Scientist: What surface does this nanobody cover on its target, the bacterial putative oxidoreductase YhhX?

The target sequence is: MLTIAYIGNGKSANRYHLPFSLKLKDKIKVKTIYSRTKTTAWKRIEGVHYTTDINDIYNDPEIQLVVVSTPSSLHFQIGKAVLEHGKNALIEKPFTETYQEAKELFDLAKSKGLLVQCYQNRRYNSDF

The starting nanobody is: QVQLQESGGGLVQAGGSLRLSCTASGRTFLILYMGWFRQAPGKDREFVAAISWITGSTDNAGSVKGRFTISRDNAKNTVYLQMNSLKPEDTAVYYCAAVSLSEDDASELIEYWGQGTQVTVSS

Backbone model:
């Protein structure tokens, strides 16, 4: 089971309608979505825990991968905390504010046998 | 996108071994799982094995359990299928597949498929 949590702007449910994804329906789980303030999402995912307490993610040993989509000024701080709690991280572009911050995250992940990677929301790519 | 390139297929006698490889290229950083499916003539495509890119956990179809081993090399963006004790019923086109997060919406899944590699097991 790959158990995923979101810190920031998590979106609606996973879609398991493709042949490989359907085979994986019992092996991929979105468990927890954190947001700084309580929001009413009309498309909430059934069975997902929505929280305003980030420690519901950090302290949950089942969570293995955290997707970070907060404002970029928080990426280093949150990414570091995710890795320090033994979890893999995917961090929305821009990865960190400085090269030294990025190097520190990659070195930390390597030292713990964890994965950290940057990703970009496609909507920004279409604007350029 | 992600491109998947299989290799290692061929003709082998029953009881023999083959090792398939699948290398991912392109925007591979969001891959969650890689795996293998196969399709024999006149049959539906069937699951063979999968490995989590993140944790390394594996899952094998019952029909190949104990004979096939899936593994990964994250540094090379490559997954392997070691096929031992091959039987004529293992004859099929073997497809590499990957499941990734979407770059547009990190909560969505995208699938990628390779072109397939022929494995033929003669009696």
């Amino acid at each position: 089971m790959l158990t995923i949590a979101y810190i920031g702007n998590g979106k609606s449910a996973n879609r398991y309608h493709l042949p490989f994804s359907l085979k994986l329906k019992d092996k991929i789980k979105v468990k927890t979505i954190y947001s700084r303030t309580k929001t009413t999402a009309w498309k909430r995912i059934e069975g997902v825990h929505y929280t305003t307490d980030i420690n519901d993610i950090y302290n949950d040993p089942e969570i293995q991968l955290v997707v970070v989509s907060t404002p970029s000024s928080l990426h280093f701080q949150i990414g570091k905390a995710v890795l320090e709690h033994g979890k893999n991280a995917l961090i929305e572009k821009p990865f960190t504010e400085t090269y030294q911050e990025a190097k520190e995250l990659f070195d930390l992940a390597k030292s713990k046998g964890l994965l950290v990677q940057c990703y970009q929301n496609r909507r920004y790519n279409s604007d350029f | 996108q992600v491109q998947l390139q299989e290799s290692g297929g061929g003709l082998v006698q029953a009881g023999g071994s083959l090792r398939l490889s699948c290398t991912a290229s392109g925007r591979t950083f969001l891959i969650l799982y890689m795996g293998w499916f196969r399709q024999a003539p006149g049959k539906d495509r069937e699951f063979v094995a999968a490995i989590s890119w993140i944790t390394g956990s594996t899952d094998n179809a019952g029909s190949v359990k104990g004979r096939f081993t899936i593994s990964r090399d994250n540094a090379k963006n490559t997954v392997y299928l070691q096929m031992n004790s091959l039987k004529p019923e293992d004859t099929a086109v073997y497809y590499c597949a990957a499941v990734s997060l979407s770059e547009d919406d990190a909560s969505e899944l995208i699938e990628y498929w390779g072109q397939g590699t022929q494995v033929t097991v003669s009696s």

Colleague: It covers largely hydrophobic strands, bordered by helices and loops carrying polar and basic residues. All structures and binding outcomes here are computed, not measured. Numbering is sequential along each chain, with no antibody scheme.

Scientist: With the starting design as the reference, how does p.Phe29Tyr + p.Leu32Phe + p.Ala97Tyr fare?

Colleague: It ranks worse. In the reference, CDR1 residue Phe29 rests on target Gln117 and Tyr119, nearby Leu32 on target Leu2, and CDR3 residue Ala97 on target Phe20. All three grow, so crowding is plausible, but the candidate cannot be placed reliably and no single mutation can be blamed.

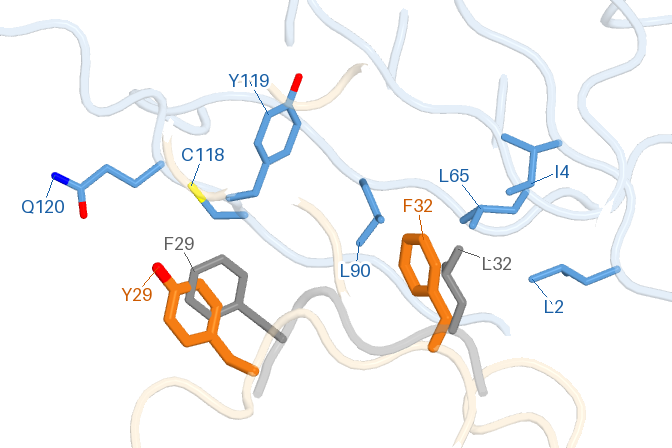
The mutations p.Phe29Tyr + p.Leu32Phe near target Leu2 and Tyr119, with old side chains gray, new ones orange and target residues blue. Each close-up shows one of several predicted models, with close polar atoms joined by dashes; the text follows the consensus of the predictions, so the two can differ.

Scientist: What about p.Phe29Gly + p.Ala106Glu + p.Ser107Arg, in CDR1 and CDR3?

Colleague: This candidate scores above the reference and replaces it. Gly29 gives up the ring's packing. Glu106 keeps alanine's backbone hydrogen bond to target Tyr6 and adds hydrogen bonds to target Tyr119 and Asn121, despite approaching the target's like-charged Glu92. Arg107 lies against target Tyr6, replacing serine's backbone bond there and its contact with target Lys11. The new polar bonds may help, but the credit belongs to the set.

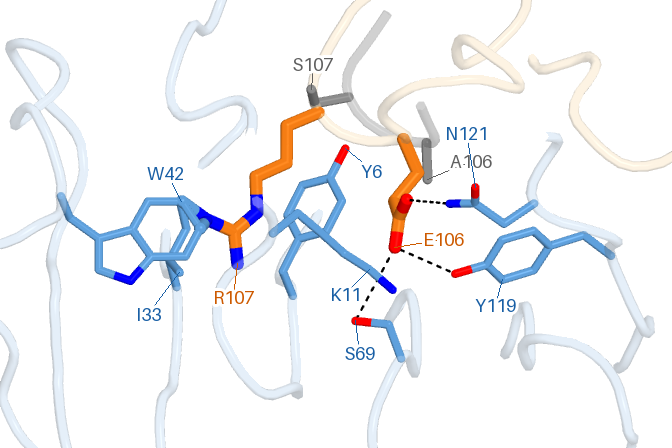
The mutations p.Ala106Glu + p.Ser107Arg with target Tyr6, Tyr119 and Asn121.

Scientist: And p.Ile54Leu, in CDR2?

Colleague: It is predicted to be deleterious. Ile54 sits among target Leu2, Leu65 and Asn88, while the leucine candidate has no dependable placement. These side chains are equal in size and similarly hydrophobic, so the position of the branch probably matters.

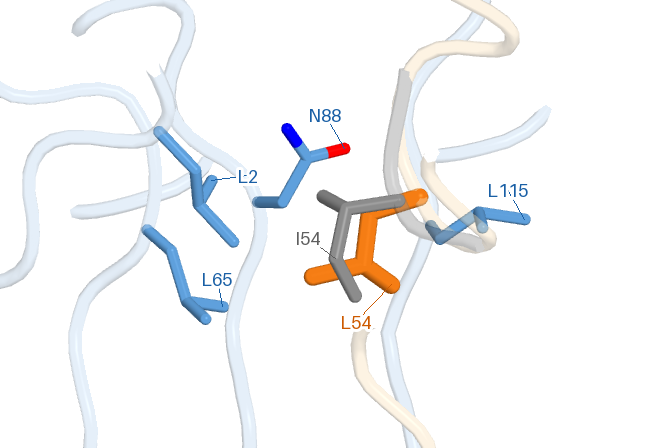
The mutation p.Ile54Leu beside target Leu2, Leu65 and Asn88.

Scientist: What does p.Glu106Phe do?

Colleague: It is predicted to be neutral, so glutamate stays. Phenylalanine keeps the backbone bond to target Tyr6 and lies against target Tyr6, Val67 and Tyr119. Glutamate's side-chain hydrogen bonds disappear, as does binder Asp104's salt bridge to target Arg122. Ring packing and relief from charge repulsion may offset those losses.

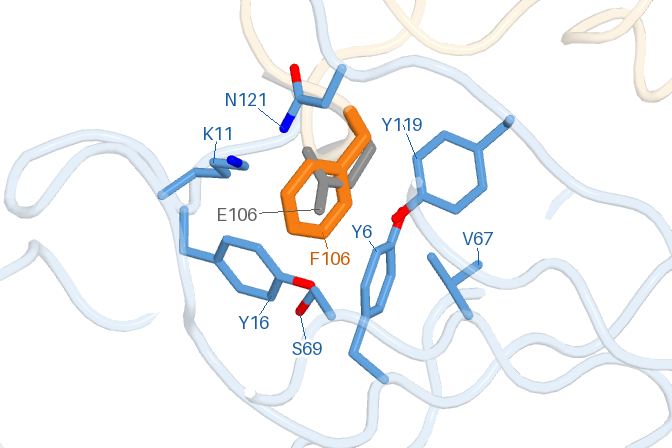
The mutation p.Glu106Phe among target Tyr6, Val67 and Tyr119.

Scientist: How does p.Leu32Arg, in CDR1, compare?

Colleague: It ranks about level and is not kept. Leucine touches target Leu2 and Ile28, whereas arginine only grazes target Pro94, Cys118 and Gln120, with the nanobody docked differently. That does not show that leucine's hydrophobic site accepts a charge, and the contacts leave the tie unexplained.

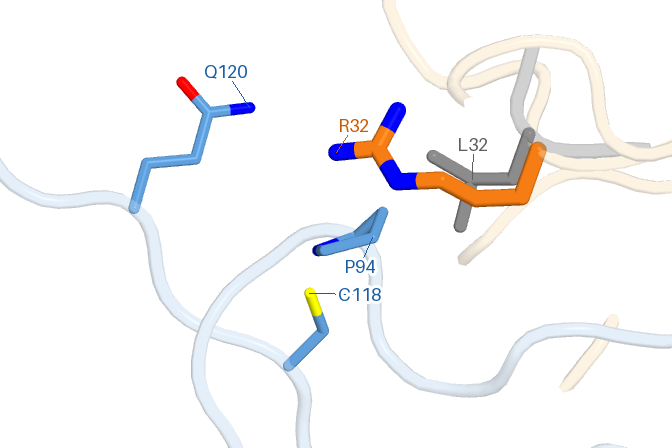
The mutation p.Leu32Arg near target Pro94, Cys118 and Gln120, with the old binder overlaid on the new pose.

Scientist: What happens with p.Arg107Leu, in CDR3?

Colleague: Predicted affinity falls. Arg107 leans on target Tyr6, and with leucine no trustworthy binding geometry emerges. Arginine's long chain and flat charged tip can suit an aromatic face, which a shorter, branched hydrocarbon may match poorly.

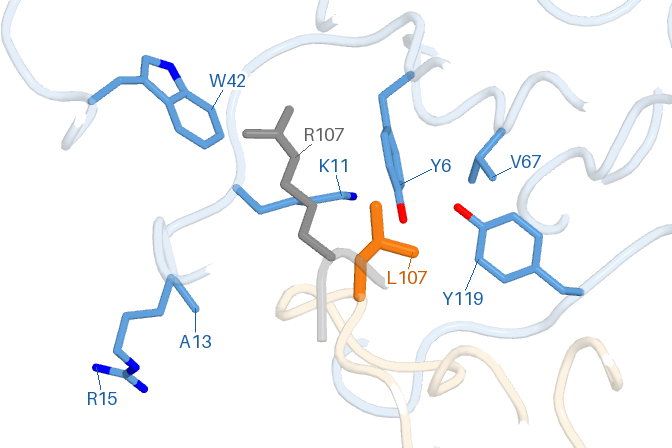
The p.Arg107Leu candidate overlaid on the earlier pose, near target Tyr6 and Trp42.

Scientist: And p.Arg107Gly at the same position?

Colleague: That scores far below the reference. Its placement is also uncertain, but glycine has no side chain to offer target Tyr6 and may loosen the loop. Both substitutions suggest that arginine's reach or chemistry is useful here.

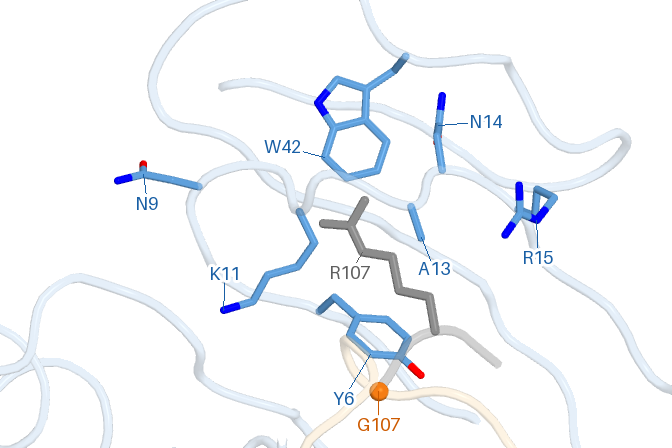
The p.Arg107Gly candidate overlaid on the earlier pose, near target Tyr6 and Lys11.

Scientist: What about p.Ala50Ser, in CDR2?

Colleague: It ranks worse. Ala50 only brushes target Leu24, and the serine candidate cannot be positioned with confidence, so the contacts explain little. A hydroxyl might be poorly accommodated in nonpolar surroundings.

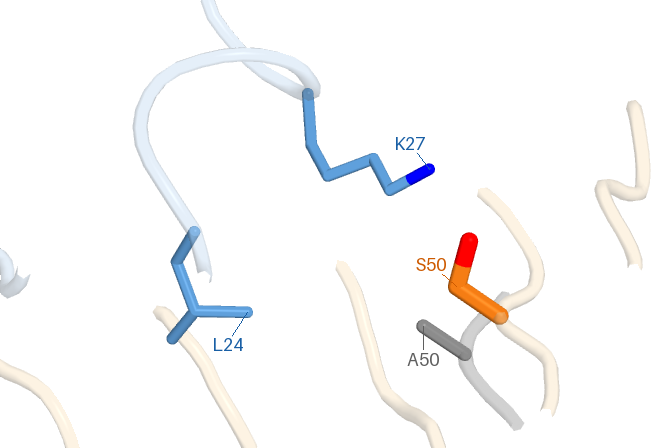
The mutation p.Ala50Ser beside target Leu24 and Lys27.

Scientist: How does p.Tyr33Asp fare in CDR1?

Colleague: Predicted affinity falls sharply. Tyr33 spreads across target Leu2, Leu24, Lys27 and Ile28. No reliable complex emerges with aspartate, which presumably cannot cover this mostly hydrophobic patch and would be costly to strip of water.

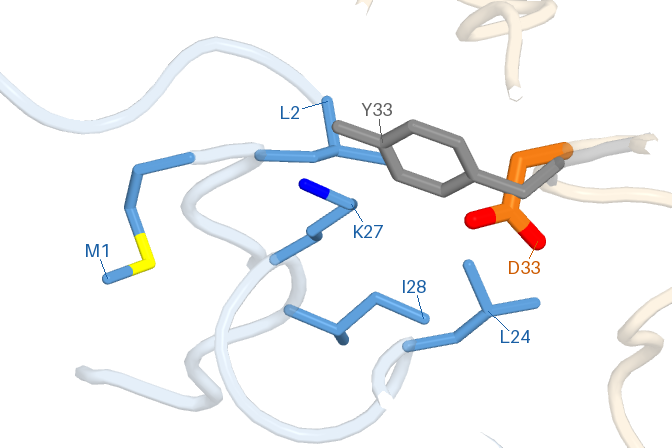
The p.Tyr33Asp candidate overlaid on the earlier pose, with target Leu2, Leu24, Lys27 and Ile28.

Scientist: And p.Leu30Gly, in the same loop?

Colleague: It is predicted to be beneficial and becomes the reference. Leucine rests on target Tyr119, which glycine hardly reaches. Elsewhere, binder Arg27 gains a hydrogen bond to target Gln120 and binder Tyr33 one to the backbone of target Lys27, while binder Glu106 loses its bonds to target Tyr6 and Tyr119. Less bulk or more backbone freedom may let CDR1 settle better.

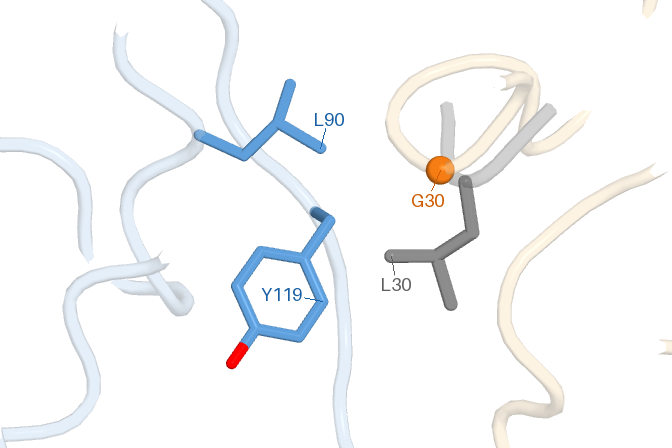
The mutation p.Leu30Gly near target Leu90 and Tyr119.

Scientist: What does p.Leu32Phe do on its own?

Colleague: It scores below the reference. The ring keeps leucine's contact with target Leu2 and adds target Ile28, but binder Tyr33 loses its hydrogen bond to the backbone of target Lys27. The rigid ring may gain its packing by disturbing its neighbor.

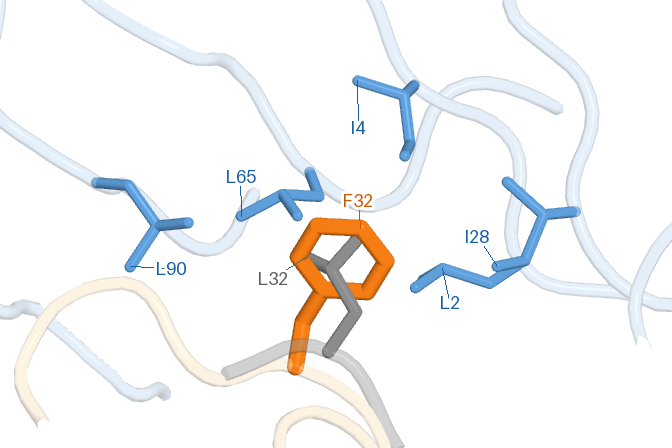
The mutation p.Leu32Phe with target Leu2, Ile4 and Ile28.

Scientist: What about p.Leu109Phe, in CDR3?

Colleague: Predicted affinity rises substantially, making this the reference. Leucine contacts target Ala13 and Tyr16, whereas phenylalanine settles among target Ile4, Lys25, Ile28 and Val30. Those aliphatic side chains, including lysine's stem, plausibly make a good pocket for a ring. Contacts rearrange elsewhere too, with framework Phe37 exchanging target Phe20 for target Leu24.

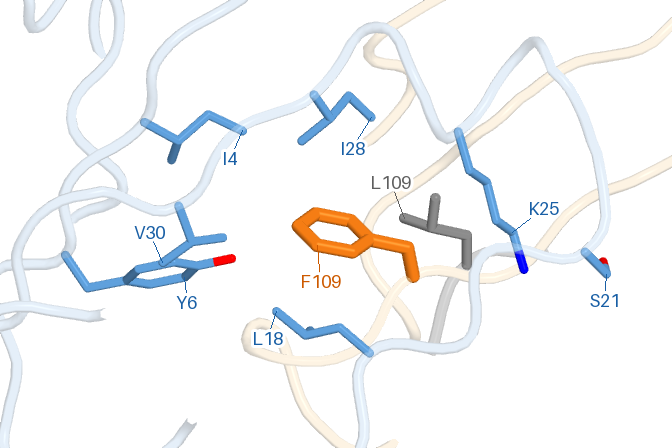
The mutation p.Leu109Phe among target Ile4, Lys25, Ile28 and Val30.

Scientist: How does p.Glu106Phe compare in this background?

Colleague: Here it ranks far worse. Glu106 now forms a salt bridge with target Arg123 and hydrogen bonds with target Ser69 and Asn121. Phenylalanine can supply neither kind of side-chain bond, and lies against target Leu90 and Tyr119 as the nanobody shifts. The mutation is predicted to be neutral in the earlier background, perhaps because glutamate does not engage that arginine there.

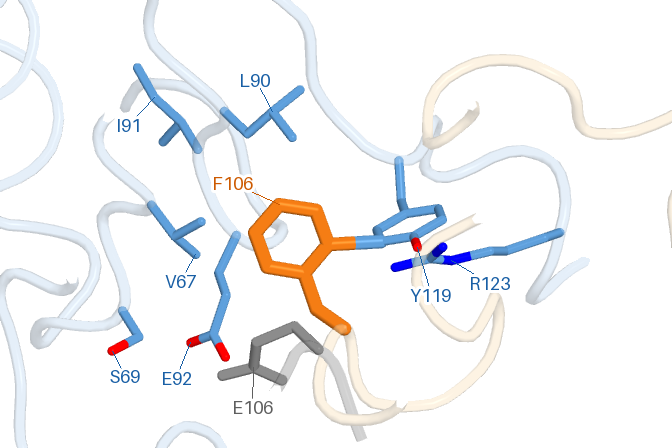
The mutation p.Glu106Phe with target Ser69, Leu90, Tyr119 and Arg123.

Scientist: And the reversion p.Gly30Leu?

Colleague: It is predicted to be deleterious. Leucine regains its packing on target Tyr119, but binder Arg27 loses contact with target Gln120, and binder Leu101 with target Val67. New CDR3 hydrogen bonds apparently do not compensate. Glycine is thus favored over leucine in both backgrounds.

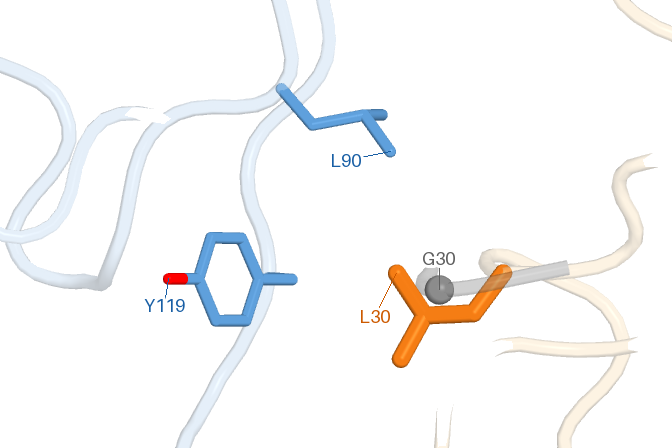
The mutation p.Gly30Leu near target Leu90 and Tyr119.

Scientist: What happens with p.Arg27Gln, in CDR1?

Colleague: Predicted affinity is essentially unchanged, and arginine stays. Both side chains rest against target Gln120, suggesting that a flexible polar residue serves here without needing a positive charge.

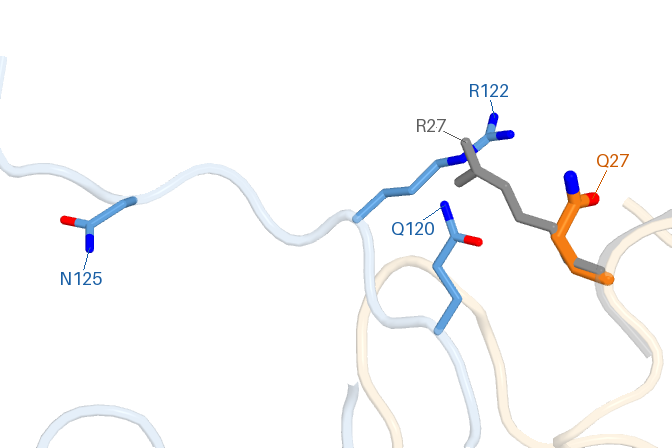
The mutation p.Arg27Gln beside target Gln120 and Arg122.

Scientist: How does p.Leu101Gln, in CDR3, fare?

Colleague: It ranks far worse. Leucine nestles against target Val67, Leu90 and Tyr119. Glutamine instead touches target Cys118 and hydrogen bonds to its backbone, with the nanobody sitting in a different pose. A polar amide probably suits leucine's hydrophobic site poorly, and the new bond does not appear to repay the lost packing.

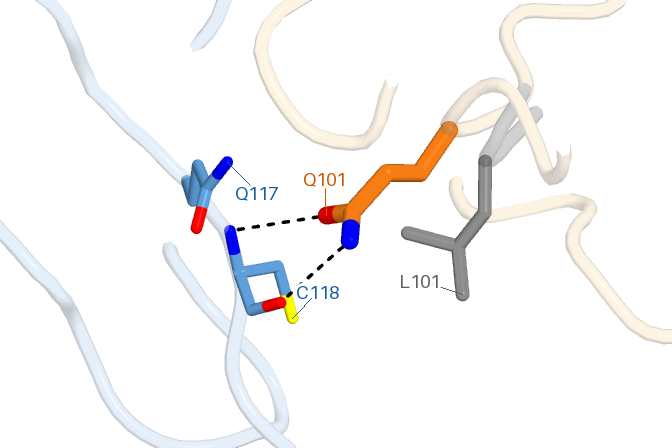
The mutation p.Leu101Gln near target Gln117 and Cys118, with the old binder overlaid on the new pose.

Scientist: And p.Arg27Tyr, in CDR1?

Colleague: That candidate scores below the reference. Tyrosine keeps the contact with target Gln120, hydrogen bonds to its backbone and reaches target Tyr119, while binder Ala50 loses contact with target Lys27. The local contacts look richer, so they do not account for the decline.

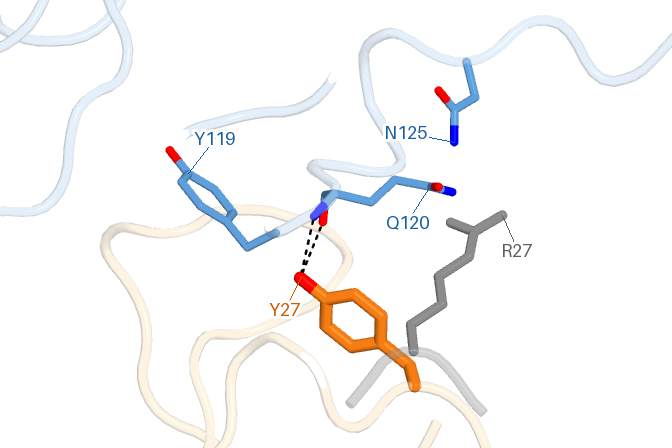
The mutation p.Arg27Tyr beside target Tyr119 and Gln120.

Scientist: What does p.Ile110Glu do in CDR3?

Colleague: It is predicted to be neutral, and isoleucine stays. Ile110 only skims target Lys25, and glutamate finds no lasting partner on the target, though binder Phe109 gains contact with target Tyr16. A side chain so little engaged can probably change character at little cost.

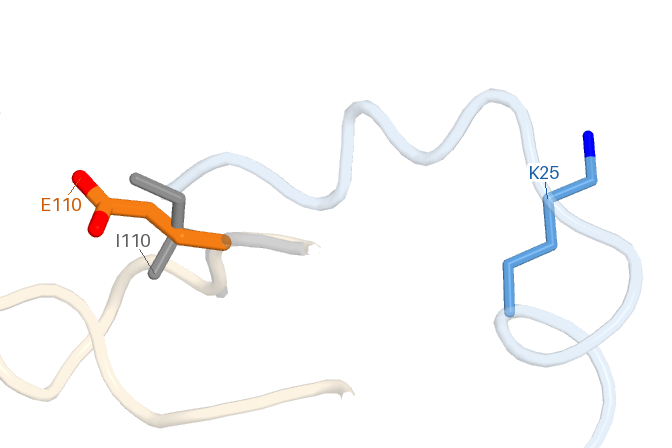
The mutation p.Ile110Glu near target Lys25.

Scientist: Which design ranks best overall?

Colleague: The one carrying p.Phe29Gly + p.Leu30Gly + p.Ala106Glu + p.Ser107Arg + p.Leu109Phe. It scores far above the starting nanobody, and its interface is predicted with moderate confidence.

Its sequence is: QVQLQESGGGLVQAGGSLRLSCTASGRTGGILYMGWFRQAPGKDREFVAAISWITGSTDNAGSVKGRFTISRDNAKNTVYLQMNSLKPEDTAVYYCAAVSLSEDDEREFIEYWGQGTQVTVSS

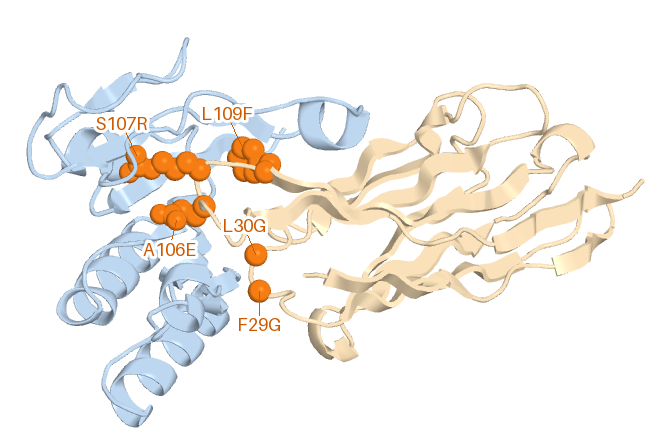
The whole final complex, with the target pale blue, the binder pale orange and side chains that differ from the start as orange spheres.

Scientist: So what does this target want from a binder?

Colleague: The predictions favor well-fitted hydrophobic side chains over the target's strands and adjoining helix. In CDR3, that means phenylalanine at 109 among target Ile4, Ile28 and Val30, and leucine at 101 against target Val67, Leu90 and Tyr119. Around target Leu2, they favor binder Leu32, the aromatic Tyr33 and the beta-branched Ile54. They also favor charges with suitable partners: glutamate at 106, where it can reach target Arg123, Ser69 and Asn121, and arginine at 107 against target Tyr6. Small residues do better at binder positions 30 and 50, while glycine at 29 is supported only as part of a set.

The changes to avoid, by these predictions, are a small acid at binder position 33, a polar amide at 101, leucine or glycine at 107, and loss of the acid at 106 once its salt bridge is formed. Rings at 27 and 32 also rank worse despite touching more of the target, so added contact is worth judging alongside what the rest of the interface gives up.